User: The target is an acyl-CoA thioesterase from Verrucomicrobiota: MRDQPRGELVIQTIAMPKDTNANGDIFGGWVTSQMDLGSGILAAKTAHARVVTVAMEGMSFLEPVRVGDTVSCYARVEKIGRTSMTIPVEVWVTRHMTGEERRVTHGVFTLVAVDESGSPNLERRTNDRVRMKRPLQRFSASTI

The starting nanobody, numbered sequentially along its chain, is: EVQLVESGGGLVQAGGSLRLSCVASGITSDLYKMAWYRQPPGNERDWVATIYRTLTFYADSVKGRFTVSRDNAKNTLYLQMNSLEPEDTATYYCWDFQRIIWGQGTLVTVSS

Folding the sequences together gives this model.
Amino acid sequence: MRDQPRGELVIQTIAMPKDTNANGDIFGGWVTSQMDLGSGILAAKTAHARVVTVAMEGMSFLEPVRVGDTVSCYARVEKIGRTSMTIPVEVWVTRHMTGEERRVTHGVFTLVAVDESGSPNLERRTNDRVRMKRPLQRFSASTI
Amino acid sequence: EVQLVESGGGLVQAGGSLRLSCVASGITSDLYKMAWYRQPPGNERDWVATIYRTLTFYADSVKGRFTVSRDNAKNTLYLQMNSLEPEDTATYYCWDFQRIIWGQGTLVTVSS
């Protein structure tokens, strides 16, 4: 049995030569930035509010990302506090030539809902009475 | 190229205070989103505090004791640590969210 991704697909992109370090490896910082963008998309959708990433913890880079890989970030909301959300993120690749799918990175992001002024002092959860528009969650990161 | 250099660590007795600094060099823009992490001996690196523009956020274990601040004129991030406990013993690292870089770390040892 193969492992399967956990959570919602929030980012899908292709690793390109411009994203490599001097050794031709995809830069770990680039992978981290995709995870941050993806966790932010899910958190903002969940809170119906502006969010700020305040922590990244438990980051494990299990395997390299290679140029040409399809890079897919999956995120889920594990905990919801008063203004905070704990969002595990997994990064999976589909290898360009073989189609092989592998989990290459995971980590845990903490995001905080903030008000219009950016302050966390007030408990800010969006009122559910506003009608939800259909979110573009599966591909919204590609337009950011 | 941007580098982060932490300083201010040392040996201090429980109940004491220390102020850590993280100086950024090679910057072309403000340090608007930065964090402190710490790595206790033999353990994983844990989040301590984040500053984002004027907002500050703290791990529960340090709230009320630690204060993160920034001086953009000096390109420096600070961590004021008060009421230190032996559990605060760790190497402290600064982190730049925008540039995805760590500092080299500064060791804080809190003795009982």

Expert: Every structure and every effect on binding here is a computational prediction, not a measurement.

User: What does Y52A do in the nanobody's CDR2?

Expert: Computed binding goes down. Tyr52 hydrogen-bonds to the target's Arg50 and rests against its Val52. Alanine loses the bond and only grazes the valine, and the pose shifts, suggesting that a larger side chain helps seat this loop. The starting design remains the parent.

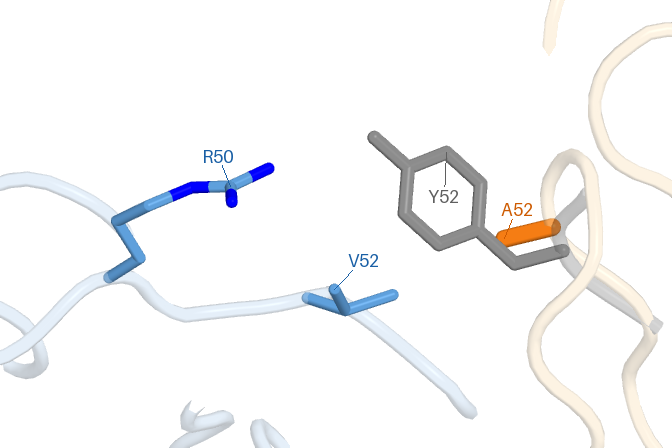
Y52A near the target's Arg50 and Val52, with the old side chain gray, the new one orange and target residues blue. The close-ups each come from a single predicted structure, whose polar contacts are dashed; some don't hold up in repeat predictions, and the text doesn't count them.

User: What about Y52F together with F97I in CDR3?

Expert: This pair is expected to hurt badly and is dropped. It removes Tyr52's hydroxyl and the Phe97 ring that lies against the target's Met56. No reliable pose emerges, so neither mutation can be singled out.

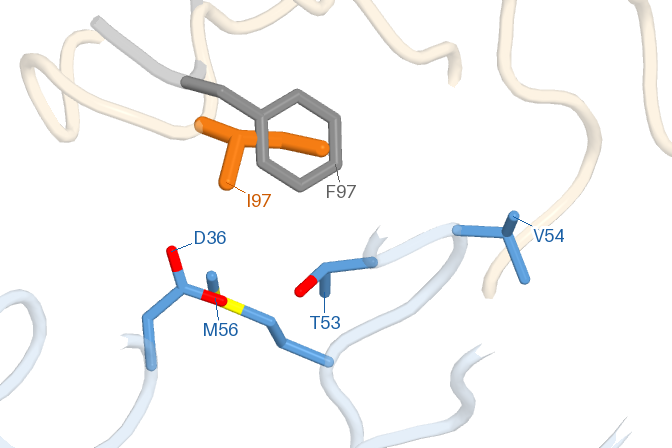
F97I beside the target's Asp36, Thr53, Val54 and Met56.

User: And F97L alone?

Expert: It lowers computed binding, so the parent stays. Leucine still touches the target's Met56, but the pose moves and the binder's Lys33 loses its hydrogen bond to the target's Thr53 backbone. A flat ring may fit here better than a branched chain.

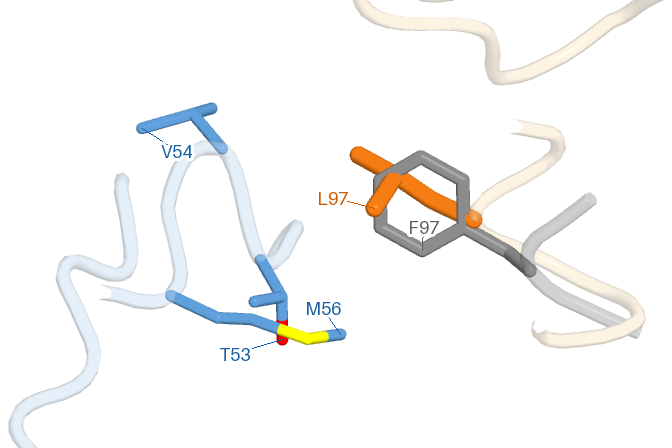
F97L with the target's Thr53, Val54 and Met56.

User: How does a candidate with T50M and L55S, both in CDR2, fare?

Expert: Computed binding falls sharply, and both are discarded. In the parent, Thr50 hydrogen-bonds to the backbone of the target's Val54, while Leu55 leans on its Gly118. Methionine has no hydroxyl for that bond and serine offers less packing surface, but without a dependable pose the cause is uncertain.

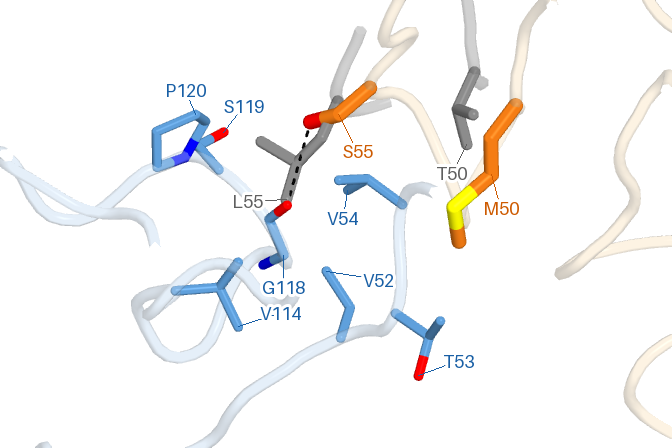
T50M and L55S near the target's Val52 to Val54 and Gly118 to Pro120.

User: What happens with L55T and F97H?

Expert: Computed binding goes up, making this the new parent. Where leucine only touched the target's Gly118, Thr55 hydrogen-bonds to its backbone and packs against Ser119 and Pro120. His97 trades contact with the target's Met56 for contact with Thr53 and a hydrogen bond to Asp36. The pose shifts, bringing the binder's Trp95 onto Met56. Both new side chains plausibly supply polar partners the old ones could not, though their contributions cannot be separated.

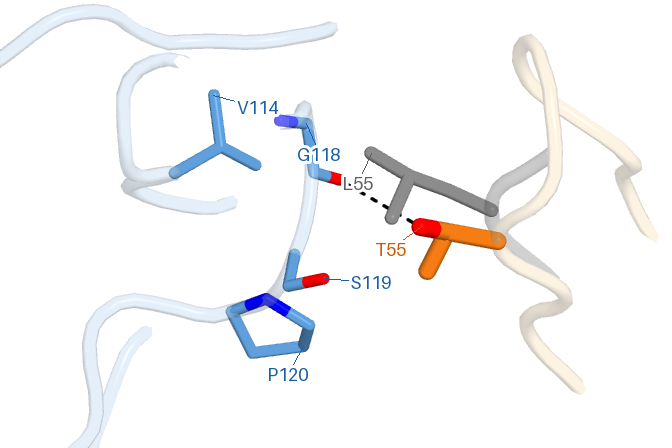
L55T beside the target's Val114, Gly118, Ser119 and Pro120.

User: What about T50Y with A59P in CDR2?

Expert: A large loss of binding is predicted, and the parent stands. Tyrosine is far bulkier than Thr50, which sits against the target's Val54. Ala59 has no lasting target contact, but proline could constrain the binder's backbone. The pose is too uncertain to tell which matters.

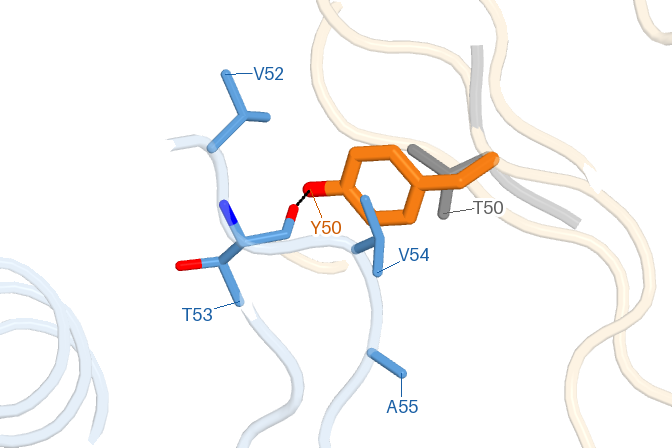
T50Y against the target's strand from Val52 to Ala55.

User: And T50V by itself?

Expert: It too is expected to hurt greatly, yields no trustworthy pose and is set aside. Valine has nearly threonine's shape, with a methyl replacing the hydroxyl. That points to the hydrogen bond with the target's Val54 backbone as the important feature.

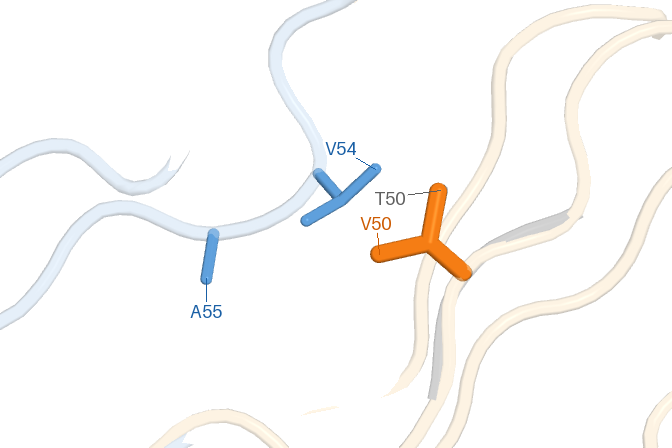
T50V laid onto the parent's pose, beside the target's Val54 and Ala55.

User: What does W95F do in CDR3?

Expert: It raises computed binding and is carried forward. Phenylalanine sits against the target's Met56 just as tryptophan does, and the binder's Ile100 gains contact with the target's Thr32. The smaller ring may let CDR3 settle more snugly.

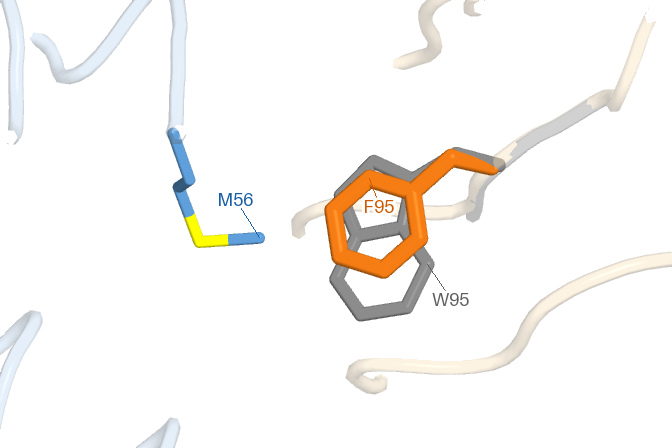
W95F next to the target's Met56.

User: How about I100L, also in CDR3?

Expert: Computed binding is essentially unchanged, so Ile100 stays. Isoleucine touches Gly29 and Thr32 on a target helix, whereas leucine touches Thr32 and Ser33. One hydrophobic contact seems simply to replace another.

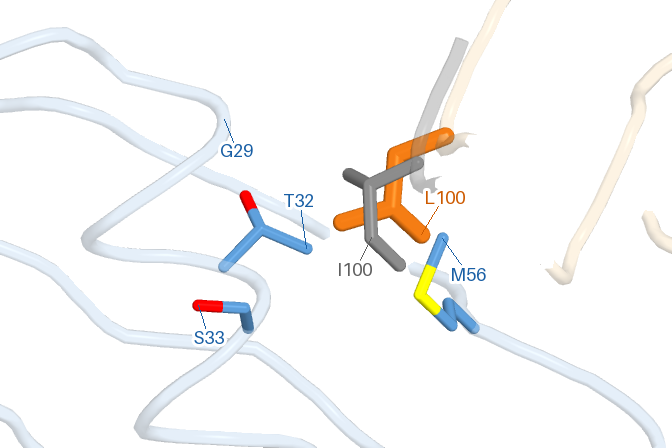
I100L with the target's Gly29, Thr32, Ser33 and Met56.

User: And I100Y?

Expert: This is expected to help, and it joins the parent. Tyrosine keeps the contacts with the target's Gly29 and Thr32, extends to Ser33 and Asp36, and hydrogen-bonds to Asp36. A ring tipped with a hydroxyl appears well suited to this partly polar helix face, even though the binder's Tyr52 loses its bond to the target's Arg50.

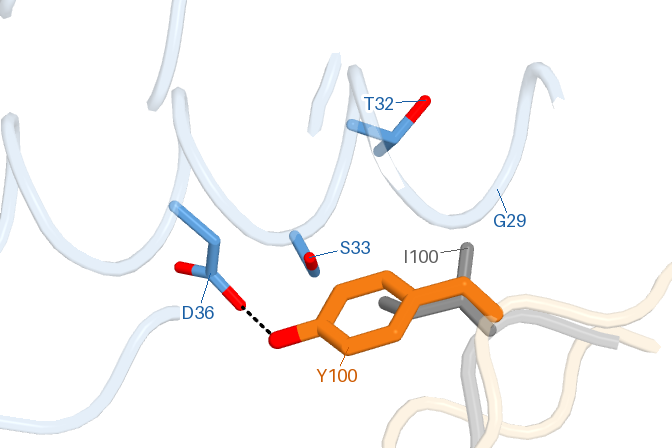
I100Y along the target's Gly29, Thr32, Ser33 and Asp36.

User: What does R53Y do in CDR2?

Expert: Predicted binding holds about level, and Arg53 is retained. Arginine hydrogen-bonds to the backbone of the target's Glu116, while tyrosine finds no stable contact. Meanwhile the binder's Tyr52 regains its bond to the target's Arg50, and Thr55 packs against the target's Gly118, which may offset the loss.

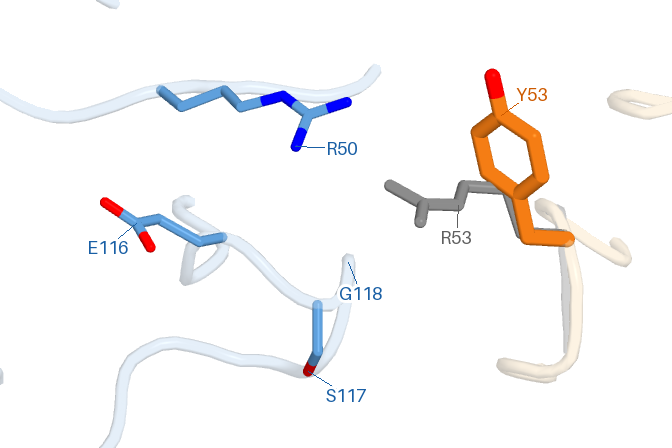
R53Y near the target's Arg50, Glu116, Ser117 and Gly118.

User: What about Y100D?

Expert: Computed binding drops steeply, so Tyr100 stays. Aspartate merely brushes the target's Gly29, giving up tyrosine's packing along the helix and its hydrogen bond. It also brings a negative charge near the target's Asp36, which probably adds to the penalty.

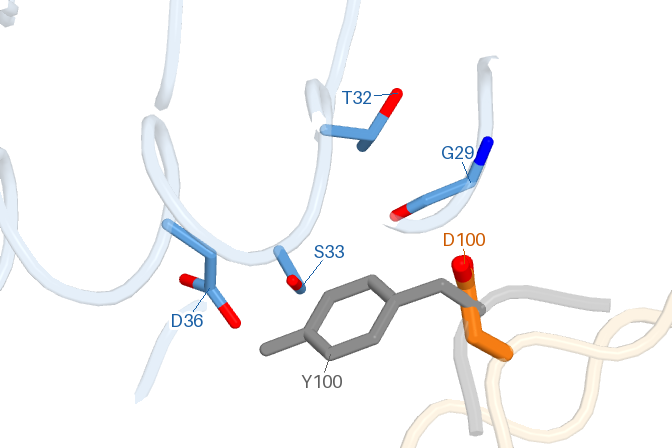
Y100D facing the target's Gly29, Thr32, Ser33 and Asp36.

User: And T50F combined with Y100Q?

Expert: The combination is expected to hurt severely and is not kept. Phe50 spreads across the target's Val52, Thr53 and Val54 but cannot make threonine's hydrogen bond. Of tyrosine's helix contacts, Gln100 keeps only Ser33. The binder's Lys33 also loses its bond to the target's Thr53 backbone. Either mutation could be responsible, and the added packing does not appear to compensate.

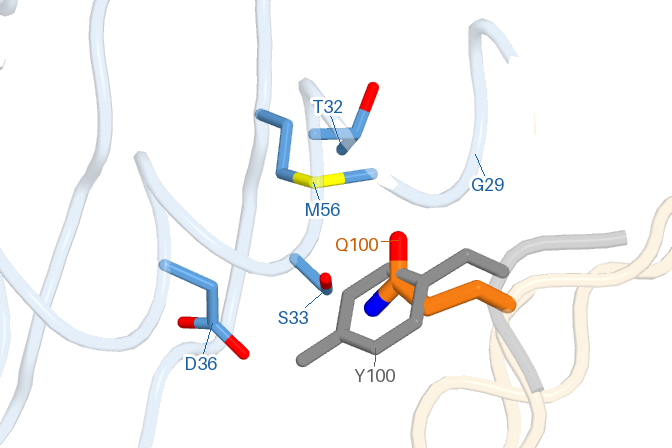
Y100Q with the target's Gly29, Thr32, Ser33, Asp36 and Met56.

User: How do F57L and Y58W fare in CDR2?

Expert: Computed binding goes down a long way, leaving the parent in place. Phe57 spans the target's Val54, Val112 and Pro120, whereas leucine reaches only Val54. Neither tyrosine nor tryptophan at 58 holds a target contact. Lost coverage of that hydrophobic patch is the likelier cause, though the pairing leaves this unproven.

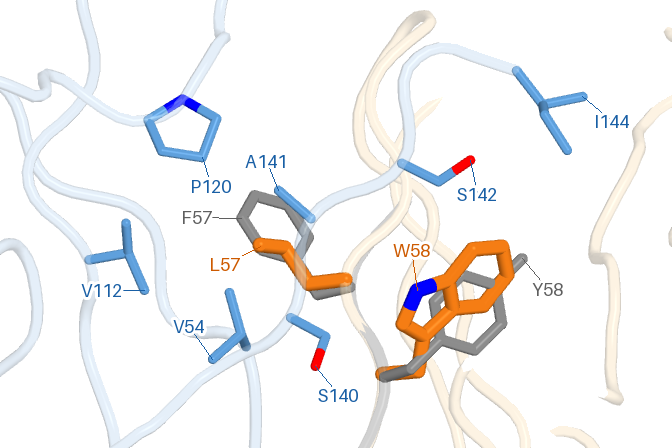
F57L and Y58W near the target's Val54, Val112, Pro120 and Ser140 to Ser142.

User: What about F57Y with Y100W?

Expert: These are expected to hurt substantially, and neither is adopted. Tyr57 keeps the target's Val54 and Val112 but exchanges Pro120 for Phe139 and Ala141. Trp100 covers the helix, reaches Met56 and hydrogen-bonds to Thr32 and the Gly29 backbone instead of Asp36. Elsewhere, the binder's Lys33 and Trp47 lose their bonds to the target backbone at Thr53 and Glu57, respectively. The larger side chains may gain local contacts at the expense of the fit along that strand.

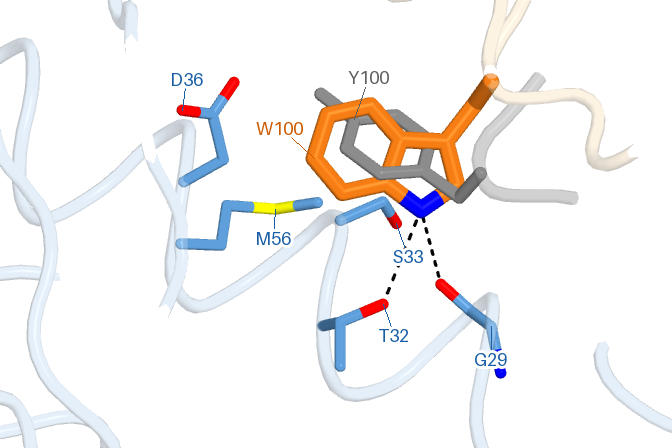
Y100W beside the target's Gly29, Thr32, Ser33, Asp36 and Met56.

User: And Y52F with Y58L?

Expert: Computed binding stays about the same, so the parent is kept. Phe52 touches the target's Val52 and Gly118 just as tyrosine does, suggesting that the hydroxyl is dispensable here. Leu58 gains a backbone-to-backbone hydrogen bond with the target's Ser140, while the binder's Phe57 moves from the target's Pro120 to Ala141, with no evident net benefit.

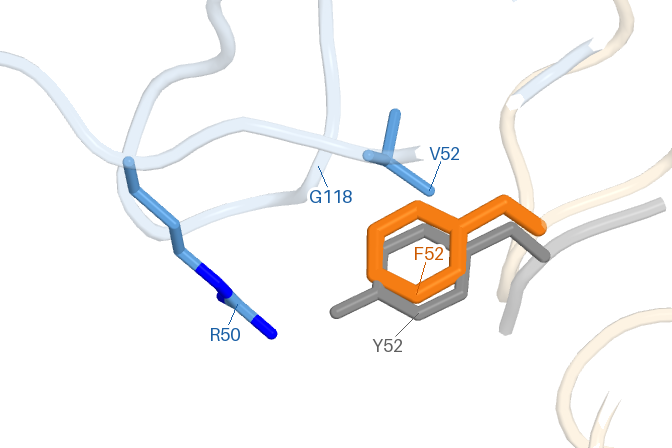
Y52F near the target's Arg50, Val52 and Gly118.

User: Which design comes out best overall?

Expert: The candidate carrying L55T, W95F, F97H and I100Y. Its computed binding is far better than the starting design's, and its interface is confidently predicted. Its sequence is: EVQLVESGGGLVQAGGSLRLSCVASGITSDLYKMAWYRQPPGNERDWVATIYRTTTFYADSVKGRFTVSRDNAKNTLYLQMNSLEPEDTATYYCFDHQRYIWGQGTLVTVSS

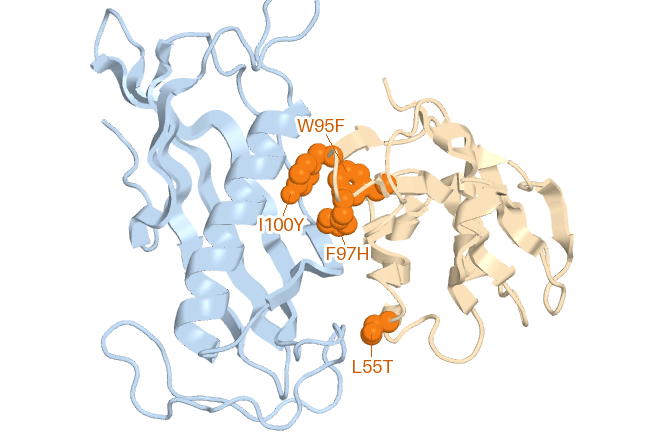
The final complex, with the target pale blue, the binder pale orange and the side chains that differ from the start as orange spheres.

User: What does this target want from a binder?

Expert: The predictions favor hydrogen bonds to the backbone of the target's strand around Val54, supplied by the binder's Lys33, Tyr37, Trp47 and Thr50. Position 50 appears to need a small hydroxyl-bearing side chain, since even valine fares badly.

Around that core, they favor an aromatic ring at binder position 52 against the target's Val52, and phenylalanine at 57 across Val54, Val112 and Pro120. Phe95 and His97 cover the target's Met56, with the histidine no longer bonded to Asp36 in the final model. Thr55, introduced together with His97, bonds to the target's Gly118 backbone. Tyrosine is the preferred residue tried at 100, lying along the target helix and bonding to Asp36. Binder positions 53 and 58 look more tolerant.

The predictions argue against losing the hydroxyl at 50, replacing the rings at 52 or 97 with aliphatic side chains, placing a short acidic residue at 100, or adding bulk at the cost of hydrogen bonds to the target's strand.